# A Nanobody Against Expansin-A24

An aspartate at the end of a strand, a negative charge beside a stretch of hydrophobic side chains, marks this site on the expansin-like CBD domain of Expansin-A24 from Arabidopsis thaliana. The complexes are computer models, so structures and outcomes alike are predicted rather than measured.

Target: HFLMILPYNVGGAGAVRAMQIKGTRTQWIAMKKNWGQIWSTGVVLTGQCLSFRLTTSDGVMKEFIDVTPPDWKCNGQSFD

Starting nanobody: EVQLVESGGGVVQPGGSLRLSCAASGFTIRTASLYWYRQAAGIERELIASINSNGRTRYVDSVKGRFTISRDNSENTMYLQMNSLRAEDTGLYYCASLHFSRGRGYYLLIGYWGQGTLVTVSS

Computed backbone of the complex, before any changes:
């Protein structure tokens, strides 16, 4: 099981240098950069609201809490 | 063209109230998670409140019970009701949105930001 995310216009100058993801029932998890600015994790996060910490090349970190993926409900009722 | 435009900032006495608005254009907020950040002078921008597309809200401890985030998808607008304001609430308040779009084998995570509205709490 594998979640792949391409961030776009998420704030700050420059490219995303580091990315962390958190589900509602997990701690912060470092994502792995793959290719073409795509970030991934193998940790199962389905049914959870996702939060992100993004560090851009200027060193600024931004946090986004409880983002809902389009195919998924995150209030404890979401399924694949 | 995509825009988020904040309004409602101003000068208010301690204990007072303000209501901020964040009007979106060029996209619908219906599927987006929405955020208020604030930035005091010399401090990094801080997430203070969020509301997801299902209406679930979260707040940092320093604003819980005083601030209320809400959304009106039909007006394509988010709000922040700020009550019992304190001097430490002074700062530049930004709205932001984040939503997913489906790509081939991945999700595109798209962000938009407003330019900020100034809130000053002083006696």
């Amino acid at each position: 099981h594998f979640l792949m995310i391409l961030p776009y216009n998420v704030g700050g100058a420059g490219a995303v240098r580091a990315m962390q993801i958190k589900g509602t029932r997990t701690q912060w998890i470092a994502m792995k950069k793959n290719w073409g600015q795509i970030w991934s994790t193998g940790v199962v996060l389905t049914g959870q609201c996702l939060s992100f910490r993004l560090t851009t090349s200027d060193g600024v970190m931004k946090e986004f809490i409880d983002v809902t993926p389009p195919d998924w409900k995150c209030n404890g009722q979401s399924f694949d | 063209e995509v825009q988020l435009v904040e309004s409602g900032g101003g000068v208010v006495q301690p204990g007072g109230s303000l209501r901020l608005s964040c009007a979106a254009s060029g996209f619908t907020i219906r599927t987006a998670s929405l955020y208020w950040y604030r930035q005091a002078a010399g401090i990094e921008r801080e997430l203070i409140a969020s509301i997801n597309s299902n209406g679930r809200t979260r707040y940092v401890d320093s604003v819980k019970g005083r601030f209320t985030i809400s959304r009106d998808n039909s007006e394509n607008t988010m709000y922040l009701q700020m009550n019992s304001l304190r001097a430490e609430d002074t700062g530049l308040y930004y709205c932001a949105s984040l939503h997913f779009s489906r790509g081939r084998g991945y999700y595109l995570l798209i962000g938009y930001w407003g330019q900020g509205t100034l809130v000053t709490v002083s006696s």

Numbering runs sequentially along each chain, with no antibody scheme. That aspartate is target D66, which forms salt bridges with the binder's CDR2. Meanwhile, CDR3 pairs backbone to backbone with target M4, L6 and Y8. Every mutation is in the binder, and each mutant is compared with its parent, the best design so far.

## The paired strand

Q: Does G111L bring about stronger predicted binding than the parent's?

A: No, predicted binding weakens. This CDR3 glycine makes backbone hydrogen bonds to target Y8 and N9. Leucine pairs with target L6 and Y8 and reaches F64, but the pose shifts, and binder S33 loses target D66 and V67. The displacement may cost more than the hydrophobic contact earns.

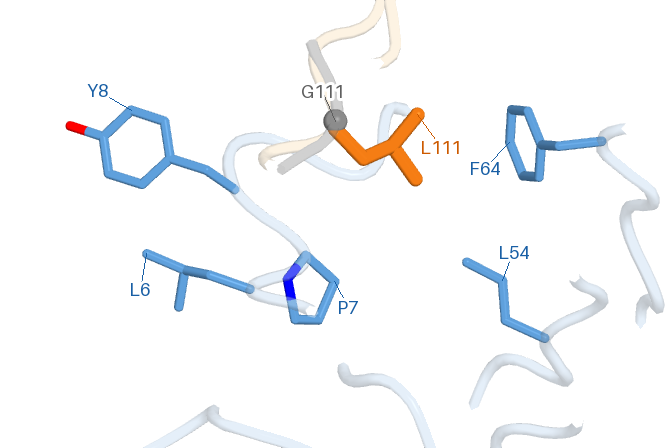
G111L near target L6, Y8 and F64, with the old binder laid onto the new pose, the old residue gray, the new orange and the target blue. Each close-up shows one of several predicted models, with close polar atoms joined by dashes; the discussion ignores those that don't recur across predictions.

Q: So if I introduce L108I, does predicted binding go down?

A: No, it holds steady, and the parent stays. Binder L108 rests against target L6, whereas isoleucine only grazes L6 and Y8. That side-chain contact seems to contribute little.

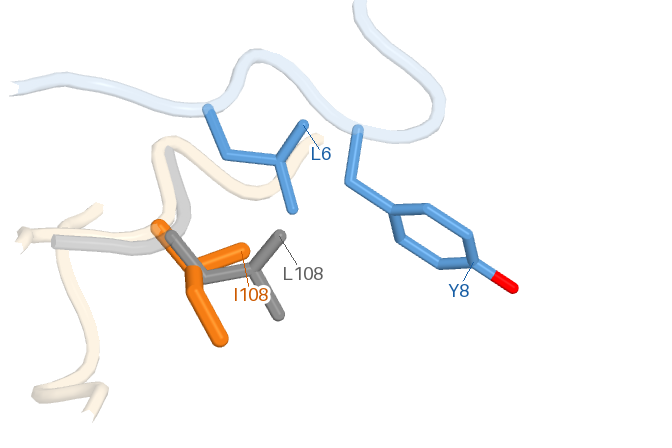
L108I beside target L6 and Y8.

Q: Which direction does modelled binding move with G105V/Y107V/L109I/G111V?

A: Downward. The pose shifts and CDR3 slips along its partner strand. Binder position 107 now pairs with target F2 and M4 instead of M4 and L6, and position 109 slides likewise. The tyrosine's hydrogen bond to target D71 also disappears. Beta-branched residues generally suit strands, but this set appears to favor a less useful register.

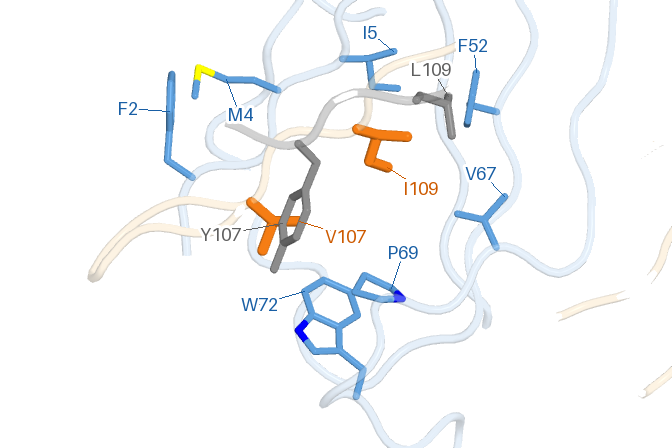
L109I and Y107V among target F2, M4, I5, F52 and P69.

Q: Does L108R give stronger computed binding than the parent's?

A: No; it about matches the parent, which is kept. Arginine merely brushes target L6, where leucine sat firmly, and finds no salt bridge. Position 108 apparently tolerates even a charge.

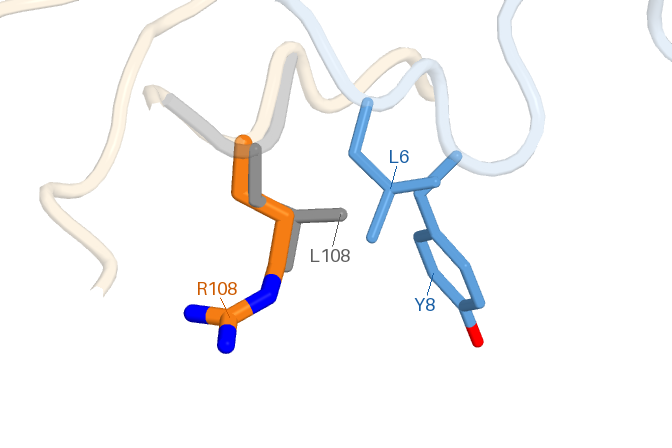
L108R near target L6 and Y8.

## The hydrophobic patch and its surroundings

Q: If I introduce N54G/F100L/R104S/G105S, does predicted binding drop?

A: No, it stays about level, and nothing carries forward. In CDR3, leucine at 100 keeps target F52, V67 and P69 but gives up the ring's contacts with I5, T68 and P70. The other mutated positions have little target contact before or after. The broad aromatic footprint looks dispensable, although combined effects could cancel.

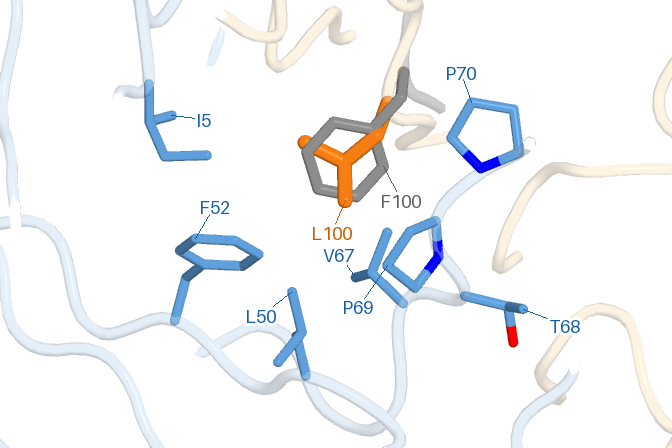
F100L among target I5, F52, V67, P69 and P70.

Q: Which way does predicted binding move with F100M?

A: Nowhere; it stays flat, and the parent remains. Methionine also holds target F52, V67 and P69, adding L50 while losing I5, T68 and P70. A flexible hydrophobic chain seems an adequate substitute here.

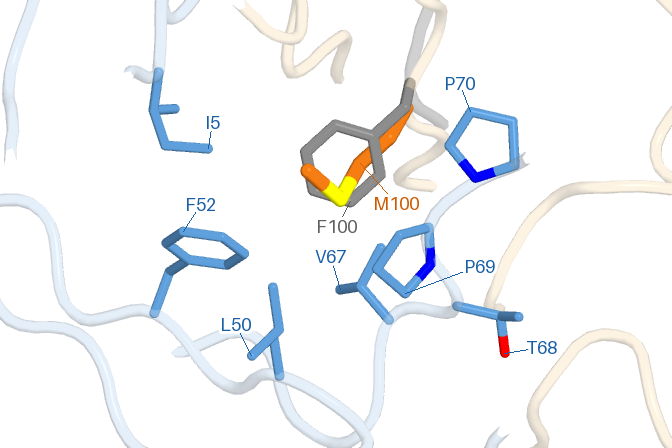
F100M near target L50, F52, V67 and P69.

Q: Does Y35L/S53Y/Y106F/Y112H strengthen modelled binding?

A: No, it probably weakens. In CDR1, Y35 lies against target F64 and I65 and hydrogen-bonds to the I65 backbone; leucine scarcely reaches F64. Binder position 53 trades a hydrogen bond to target T68 for contact with P70. Position 106 loses target I38, and 112 remains marginal. Losing Y35 is a plausible cause, though it is not isolated.

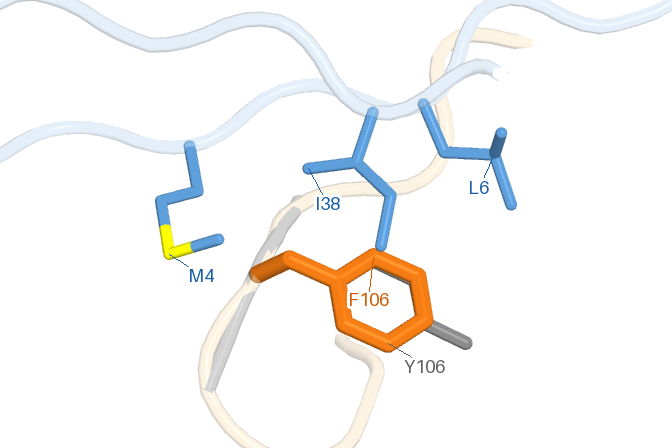
Y106F beside target M4, L6 and I38.

Q: So if I introduce H99N/F100L/I110T/G111L, does predicted binding go down?

A: No, it goes up, and this mutant becomes the parent. Binder L111 keeps the backbone bonds to target Y8 and N9 while adding nonpolar contact with V10 and F64. Binder L100 retains target F52, P69 and P70, threonine at 110 still meets target Y8, and position 99 has no lasting contact either way.

Unlike G111L alone, this combination preserves the pose. Perhaps the accompanying mutations let leucine fit, but the credit belongs to the set.

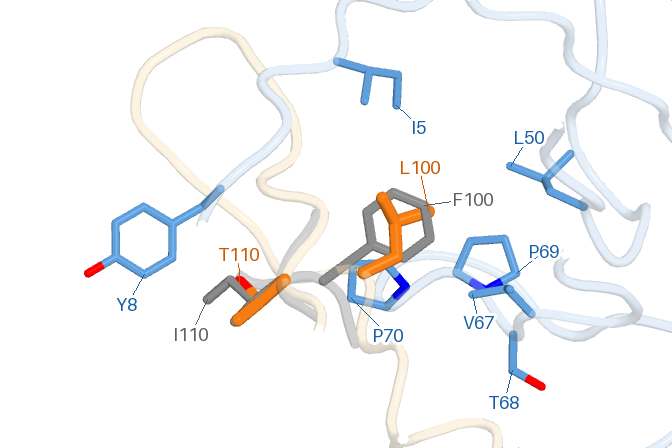
F100L and I110T among target I5, Y8, V67, P69 and P70.

## Around the aspartate

Q: Which direction does computed binding move with N52S?

A: Upward, and serine is carried forward. Both side chains at this CDR2 position touch target D66. Nearby, binder R58 leaves D66, salt bridge included, and settles against target F79. A smaller residue may let its neighbors rearrange, but the contacts do not clearly explain the gain.

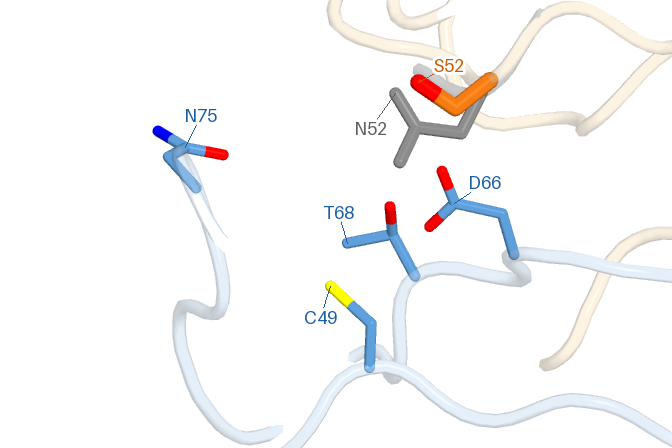
N52S near target C49, D66, T68 and N75.

Q: Does Y35M/S53Y/N54Y/L111W bring about stronger predicted binding?

A: No, it weakens, and the set is dropped. The new tyrosines reach target C74, D66 and G76, and tryptophan adds packing against target N9 and L54. However, binder positions 33, 35 and 37 lose their hydrogen bonds to the target backbone at D66, I65 and E63. Added aromatic surface apparently cannot make up for loosening that strand.

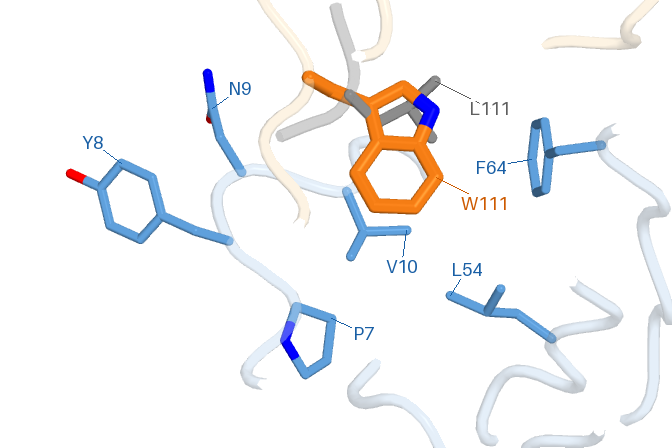
L111W among target Y8, N9, V10, L54 and F64.

Q: If I introduce N54Q, does modelled binding fall?

A: No, it rises slightly, making this the parent. Asparagine hydrogen-bonds to target N75, whereas glutamine bonds to T68 and the C74 backbone. Binder R58 also regains its salt bridge to target D66 and bonds to the G76 backbone. The extra methylene may place the amide a little better.

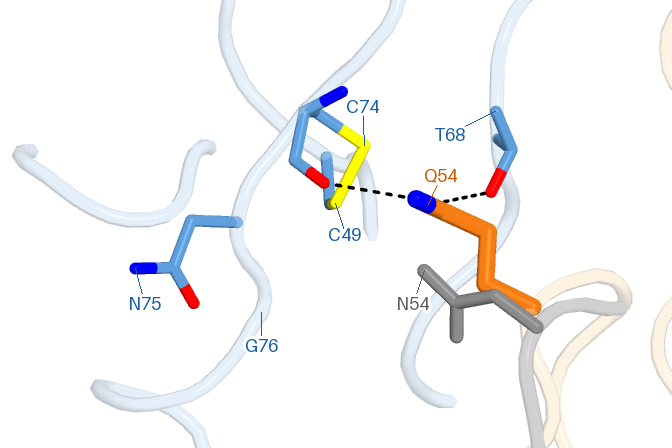
N54Q beside target T68, C74 and N75.

## From the patch to the polar rim

Q: Which direction does predicted binding move with L100F?

A: Downward, by a large margin, so leucine stays. The ring recovers contacts with target I5, V67 and T68. Over in CDR2, however, R56 loses target G76, and R58 loses its bonds to target D66 and G76. Bulk that is acceptable in the starting design may now disturb how the binder sits.

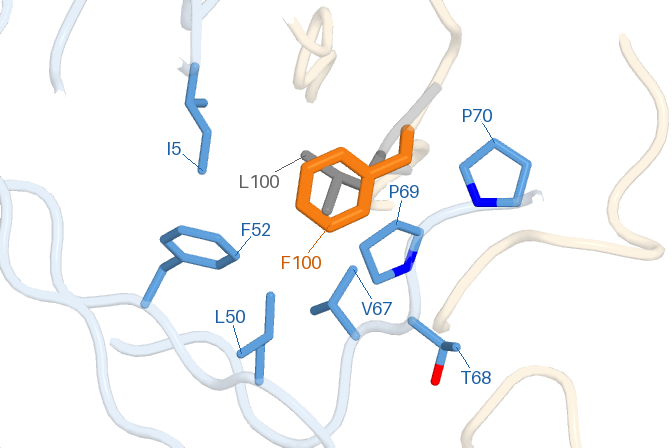
L100F among target I5, F52, V67, T68 and P70.

Q: Does R56H give stronger computed binding than the parent's?

A: No, it weakens, and arginine stays. Binder R56 forms a salt bridge with target D66 and lies along N75 and G76. Histidine engages only G76. Being shorter and mostly neutral, it presumably cannot replace the charge pairing.

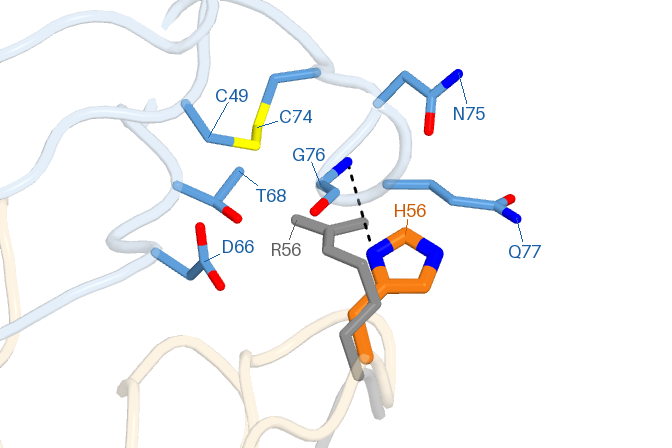
R56H near target D66, N75 and G76.

Q: So if I introduce S33A, does predicted binding go down?

A: No, it holds steady, and the parent is retained. Alanine at this CDR1 position keeps contact with target V67 but loses the hydrogen bond to the D66 backbone. That bond alone seems expendable.

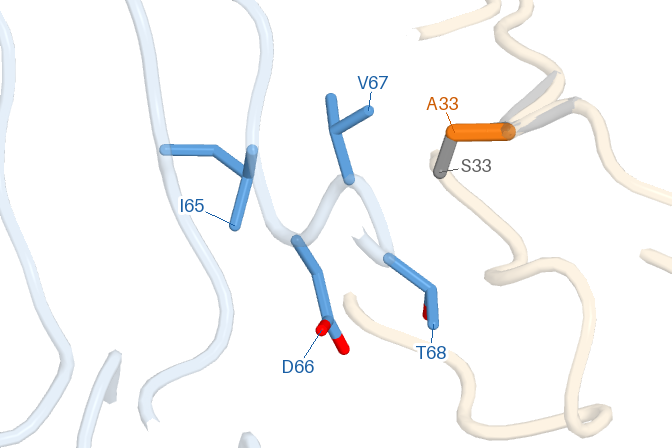
S33A beside target D66 and V67.

## The whole interface

The best design carries N52S/N54Q/H99N/F100L/I110T/G111L. It is predicted to bind far better than the start, with a confidently modelled interface.

Final sequence: EVQLVESGGGVVQPGGSLRLSCAASGFTIRTASLYWYRQAAGIERELIASISSQGRTRYVDSVKGRFTISRDNSENTMYLQMNSLRAEDTGLYYCASLNLSRGRGYYLLTLYWGQGTLVTVSS

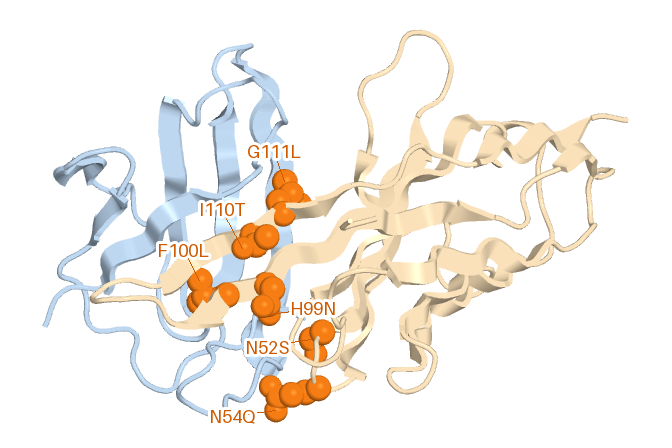
The final complex, with the target pale blue, the binder pale orange and side chains that differ from the start as orange spheres.

The predictions favor a CDR3 strand held in register, with binder Y107, L109 and L111 pairing with the backbone of target M4, L6 and Y8. They favor medium-sized hydrophobic side chains: leucine at 100 against target F52, P69 and P70, and leucine at 111 against target V10 and F64, provided its companion mutations come too. Binder Y35 and Y37 combine aromatic packing with hydrogen bonds along target E63 to I65. Around target D66, the preference is for a small serine at 52, a long cationic arginine at 56 and, slightly, glutamine at 54, with binder R58 bridging to target D66 and D80.

Binder positions 33 and 108 tolerate the substitutions tried. The models disfavor mutants that slide the strand, restore phenylalanine at 100 in the remodelled interface, remove the arginine at 56, or add aromatic bulk while sacrificing hydrogen bonds to the target backbone.